Nanobody design against a Burkholderiales DUF1439 protein

The target is a DUF1439 domain-containing protein from Burkholderiales.

Target sequence: MRMWLAMVALGLLLGCSPEYNWRQMDVAGGMVQALFPDRPDVVRRTLKFAGQDVDFTMTAATVNGAVFAVGYAKLPEALVRDKAGRVRMGQTVVASFYQNLGIDVPDQLPAFGRPFDITGRPDGKKTMRLRAVTWVLPHALVEGIVTARADEFPESQANEFLQGLKAGDQ

Starting nanobody, numbered sequentially along the chain: QVQLQESGGGLVEAGGSLRLSCLGSGLSLFLKVMGWFRQAPGKEREFVASIDPFKNSTNYADSVKGRFTISRDNAKNTVYLQMSSLKPEDTAVYYCAGLTLLGAEVWGQGTQVTVSS

All structures and binding outcomes here are computed predictions, and none has been measured.

The first step is Leu101Tyr in CDR3, and the variant looks like a worse binder than the starting design in the prediction. The leucine rests against the target's Met58 while its backbone hydrogen-bonds to Thr147. With tyrosine the complex cannot be placed reliably, perhaps because the ring is too bulky here.

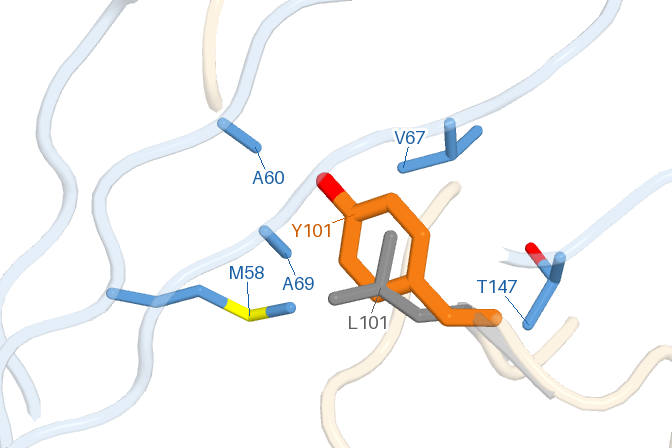
Leu101Tyr near target Met58 and Thr147, with the old side chain gray, the new one orange and target residues blue. Dashes in these pictures mark polar contacts in a single prediction; the description keeps to bonds found in a majority of the models.

With Thr100Arg in CDR3, the binder is predicted to underperform the running best, still the starting design. The threonine only grazes the target's Asn100, and arginine yields no dependable binding pose. A long, charged side chain may fit this loop poorly.

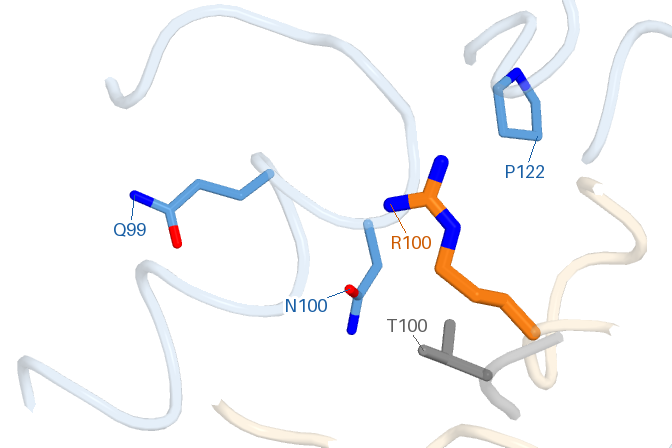
Thr100Arg with target Gln99, Asn100 and Pro122.

Carrying Leu31Asp in CDR1, the binder is expected to bind worse. The leucine just brushes the target's Arg45. Aspartate could in principle pair with that arginine, but the model finds no convincing complex, so the leucine may matter for loop shape.

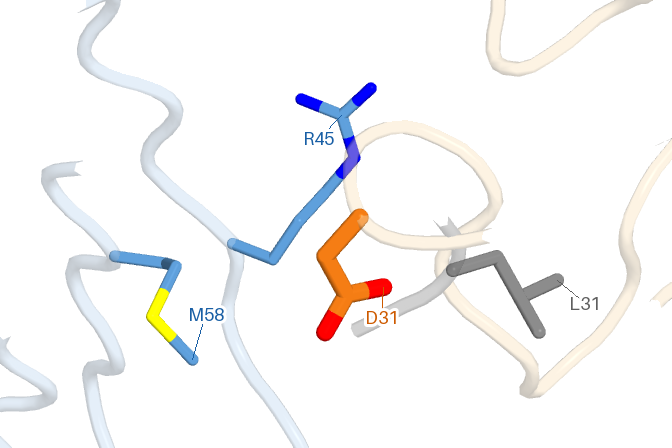
Leu31Asp with target Arg45 and Met58.

Leu102Tyr in CDR3 appears to enhance predicted binding, and this variant becomes the running best. The leucine contacts the target's Phe97, Asn100 and Leu130. Tyrosine keeps these and also reaches target Leu101, Ile145 and Thr147, suggesting that it better fills a largely hydrophobic space between helix and strands.

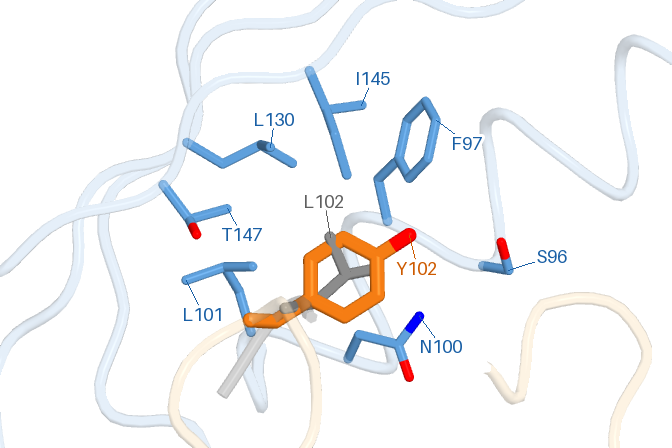
Leu102Tyr with target Phe97, Asn100, Leu101, Leu130, Ile145 and Thr147.

The binder bearing Leu29Val in CDR1 and Ser57Thr in CDR2 is modeled to engage the target about as tightly as the running best, and neither mutation is kept. Position 29 hydrogen-bonds to the target's Arg45 through its backbone, which valine does equally well. Neither residue at 57 makes lasting contact.

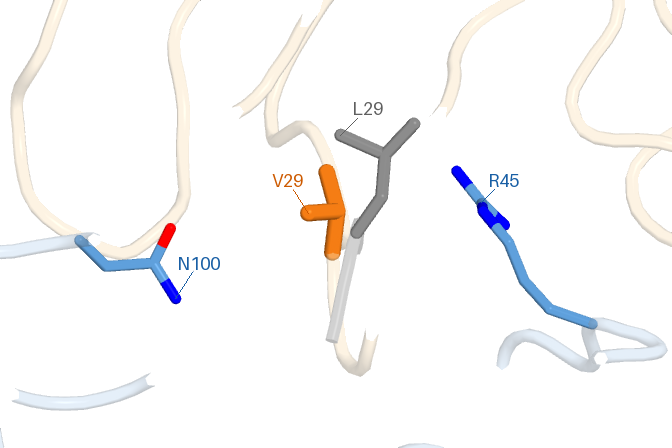
Leu29Val with target Arg45 and Asn100.

Swap in Ser28Tyr in CDR1 with Leu101Ile and Glu105Leu in CDR3, and the result is a stronger predicted binder that carries all three forward. Where serine only skims the target's Ser96, tyrosine lies against Phe56, Val93 and Phe97 and hydrogen-bonds to Glu143. Ile101 keeps the leucine's contacts. Leu105 removes a negative charge from beside the target's Asp123, but gives up a backbone hydrogen bond to it and a salt bridge to Lys125. The tyrosine is a plausible source of the gain, though this step cannot separate the three.

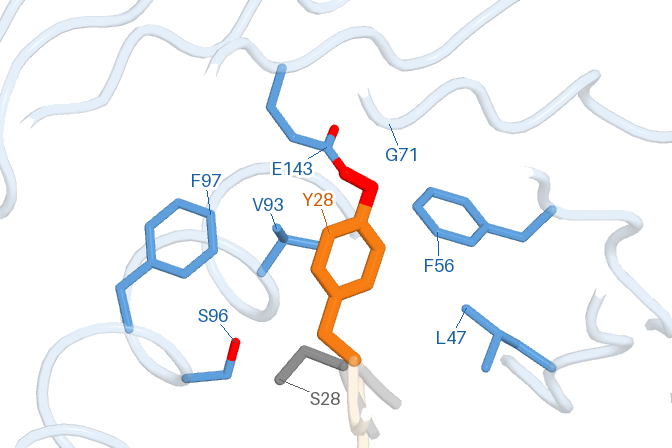
Ser28Tyr with target Phe56, Val93, Ser96, Phe97 and Glu143.

The Phe54Leu variant, changed in CDR2, looks like a worse binder in the model and is dropped. Phenylalanine covers the target's strand residues Asp41, Val43, Met58 and Ala60, whereas leucine retains only Val43 and Ala60. The broad ring seems better suited to spanning this surface.

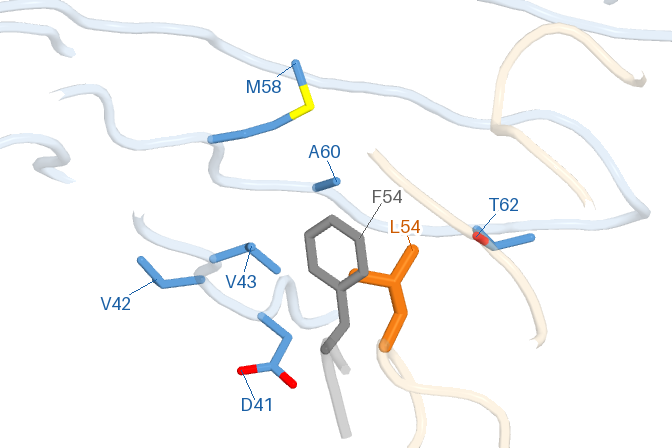
Phe54Leu with target Asp41, Val43, Met58 and Ala60.

With Phe30Ile in CDR1, the binder is computed to outperform the running best and replaces it. Phenylalanine sits against the target's Val43, Arg45 and Met58; isoleucine sits against Phe56 and Met58, and the binder's Leu27 gains contact with target Leu47. The smaller, branched side chain may let the loop settle more comfortably on the strands.

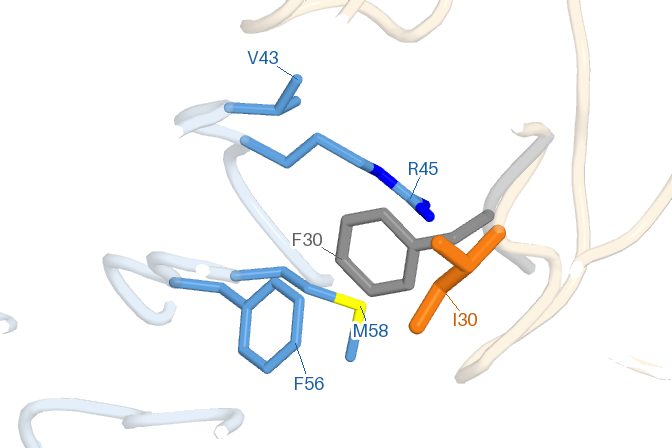
Phe30Ile with target Val43, Arg45, Phe56 and Met58.

Carrying Lys32Leu in CDR1 and Pro53Leu in CDR2, the binder is predicted to bind better, and both mutations stay. Their own contacts do not explain this: Leu32 touches the target's Val67 less than lysine does, and position 53 only grazes Val43 either way. The effect may be indirect, since the binder's Tyr28 trades target Leu47 for Met58 and Ile145, and framework Asn77 gains a hydrogen bond to target Arg45.

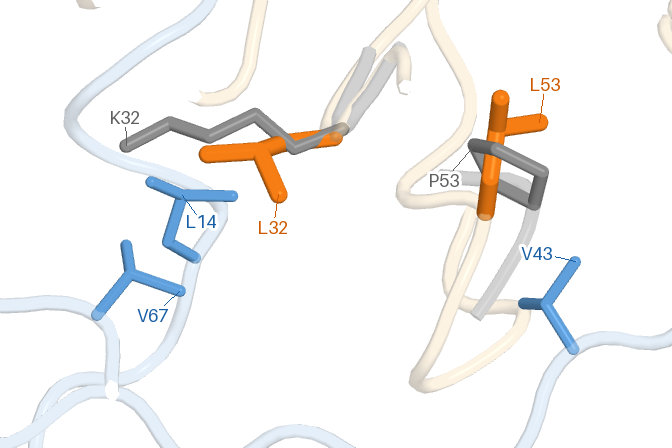
Lys32Leu and Pro53Leu with target Leu14, Val43 and Val67.

Thr100Asn in CDR3 appears to impair modeled binding and is discarded. Neither side chain holds a contact with the target, yet the binder's Leu27 loses target Val93, and Tyr28 loses Met58 and Phe97. Together with the arginine result, this suggests that threonine supports the arrangement of the loops.

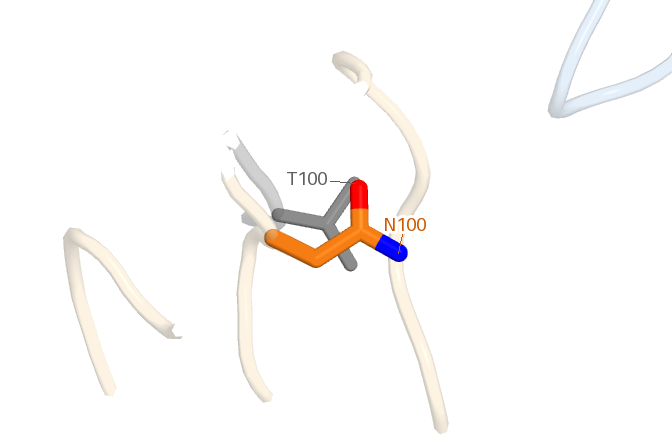
Thr100Asn, with no target residue near enough to draw.

The binder bearing Leu29Val in CDR1, Lys55Arg in CDR2 and Leu99Ile in CDR3 is expected to engage the target less tightly, so none is kept. Val29 preserves the backbone bond to the target's Arg45, and Arg55 preserves the salt bridge to Asp41. Ile99 adds contacts with target Met7, Leu10 and Leu12, while the binder's Leu27 loses target Val93. These changes do not clearly account for the decline.

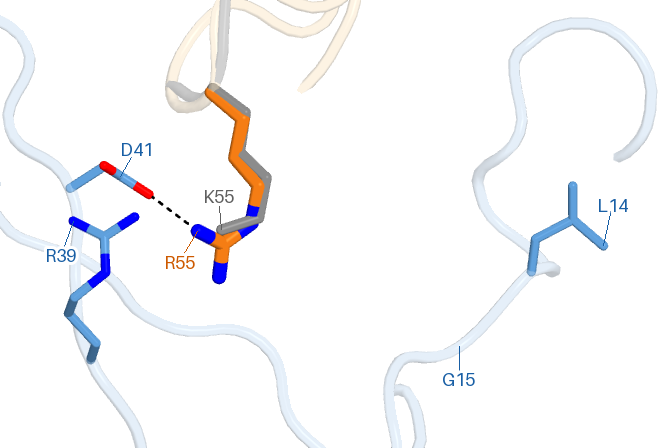
Lys55Arg with target Leu14, Gly15, Arg39 and Asp41.

Swap in Leu27Tyr in CDR1 and predicted binding ends up much like that of the running best, which keeps its leucine. Tyrosine retains the target's helix residues Thr92 and Val93, adds Phe49 and Ser96, and makes a backbone hydrogen bond to target Asn100. The extra contact brings no evident benefit.

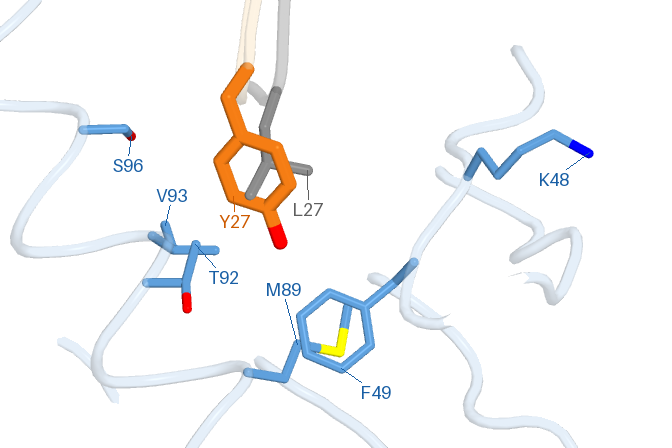
Leu27Tyr with target Phe49, Thr92, Val93 and Ser96.

The Met34Ala variant, changed in CDR1, looks neither better nor worse in the prediction and is not adopted. Both residues make only marginal contact with the target's Leu10, so the methionine probably contributes little to the interface.

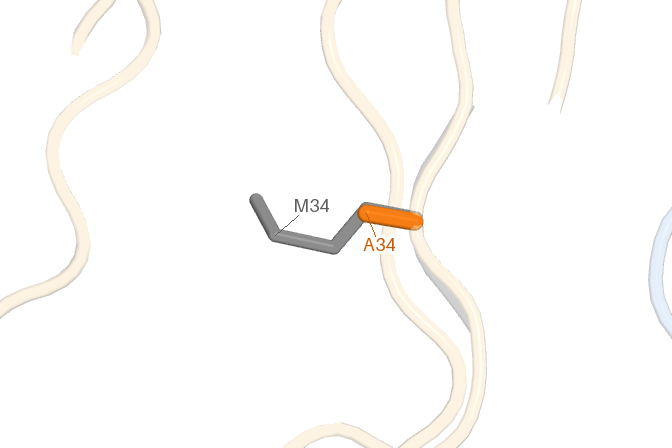
Met34Ala, with no target residue near enough to draw.

With Leu29Val in CDR1 and Lys55Arg in CDR2, the binder is computed to underperform the running best, and the pair is dropped. This time both the backbone bond to the target's Arg45 and the salt bridge to Asp41 fade to slight contact. Both variants containing Arg55 fare worse, while Val29 was tolerated earlier. That casts suspicion on the arginine, although it is not tested alone.

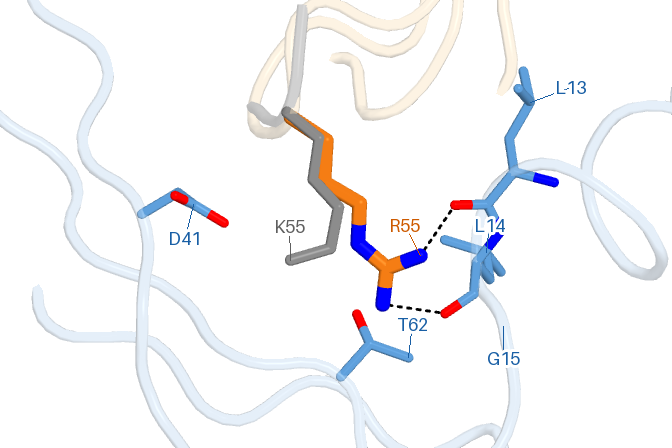
Lys55Arg with target Leu13, Leu14, Gly15, Asp41 and Thr62.

Carrying Tyr102Lys in CDR3, the binder is predicted to bind far worse, so tyrosine stays. Lysine still lies along the target's Phe97, Asn100 and Leu130 and adds a hydrogen bond to Ser96, but loses target Leu101. The binder's Leu27 and Tyr28 also shed contacts. Placing a charge in this hydrophobic space probably costs more than the hydrogen bond returns.

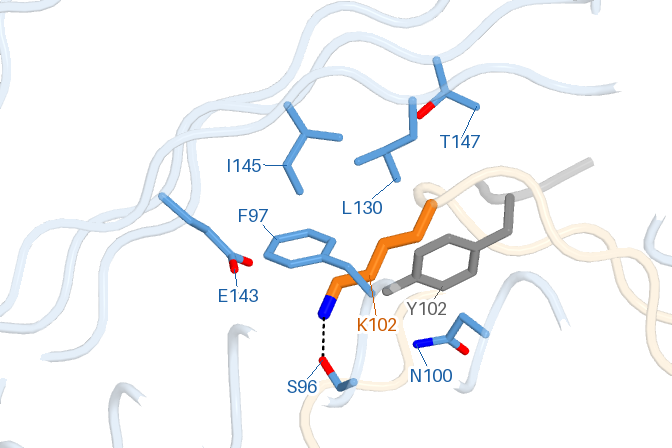
Tyr102Lys with target Ser96, Phe97, Asn100 and Leu130.

Tyr28Ala in CDR1 with Leu53Asn in CDR2 appears to impair predicted binding severely, and neither is kept. Alanine gives up the tyrosine's contacts with the target's Phe56, Met58, Val93, Phe97, Glu143 and Ile145. The binder's Leu27 also loses its helix contacts, and Lys55 its salt bridge. Position 53 just brushes target Val43 before and after, so the missing ring is the likelier cause, though it is not isolated.

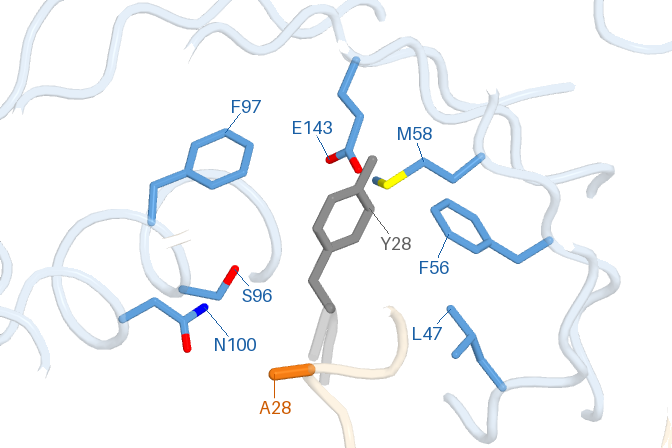
Tyr28Ala with target Phe56, Met58, Phe97, Asn100 and Glu143.

The best design carries Ser28Tyr, Phe30Ile, Lys32Leu, Pro53Leu, Leu101Ile, Leu102Tyr and Glu105Leu. It is predicted to bind far better than the start, with a confidently modeled interface.

Final sequence: QVQLQESGGGLVEAGGSLRLSCLGSGLYLILLVMGWFRQAPGKEREFVASIDLFKNSTNYADSVKGRFTISRDNAKNTVYLQMSSLKPEDTAVYYCAGLTIYGALVWGQGTQVTVSS

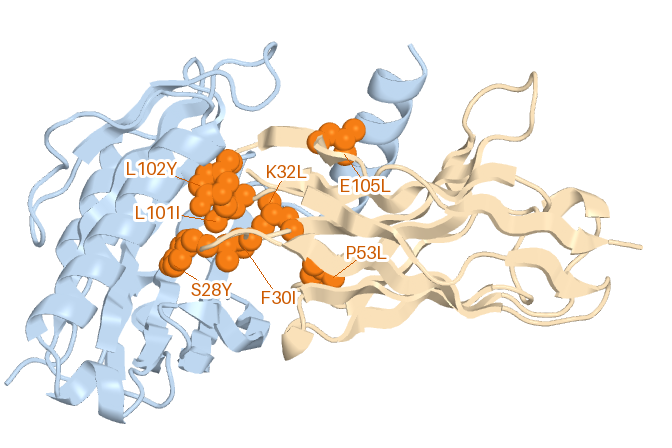
The final complex, with the target pale blue, the binder pale orange and the mutated side chains as orange spheres.

Against this target, the predictions favor tyrosines at binder positions 28 and 102, filling the hydrophobic region where the target's Val93 and Phe97 meet Phe56, Met58, Leu130 and Ile145. On the strands, they favor phenylalanine at binder position 54 and compact aliphatic side chains at 30 and 101. Polar support comes from the binder's Lys55, paired with target Asp41, and from the backbones of positions 29 and 101, bonded to target Arg45 and Thr147. Threonine is preferred at binder position 100 despite making little contact.

The predictions argue against aspartate at binder position 31, leucine at 54, tyrosine at 101 and lysine at 102, and, less certainly because they come with other mutations, against alanine at 28 and arginine at 55. Added contact alone, as with tyrosine at 27, does not guarantee a predicted gain.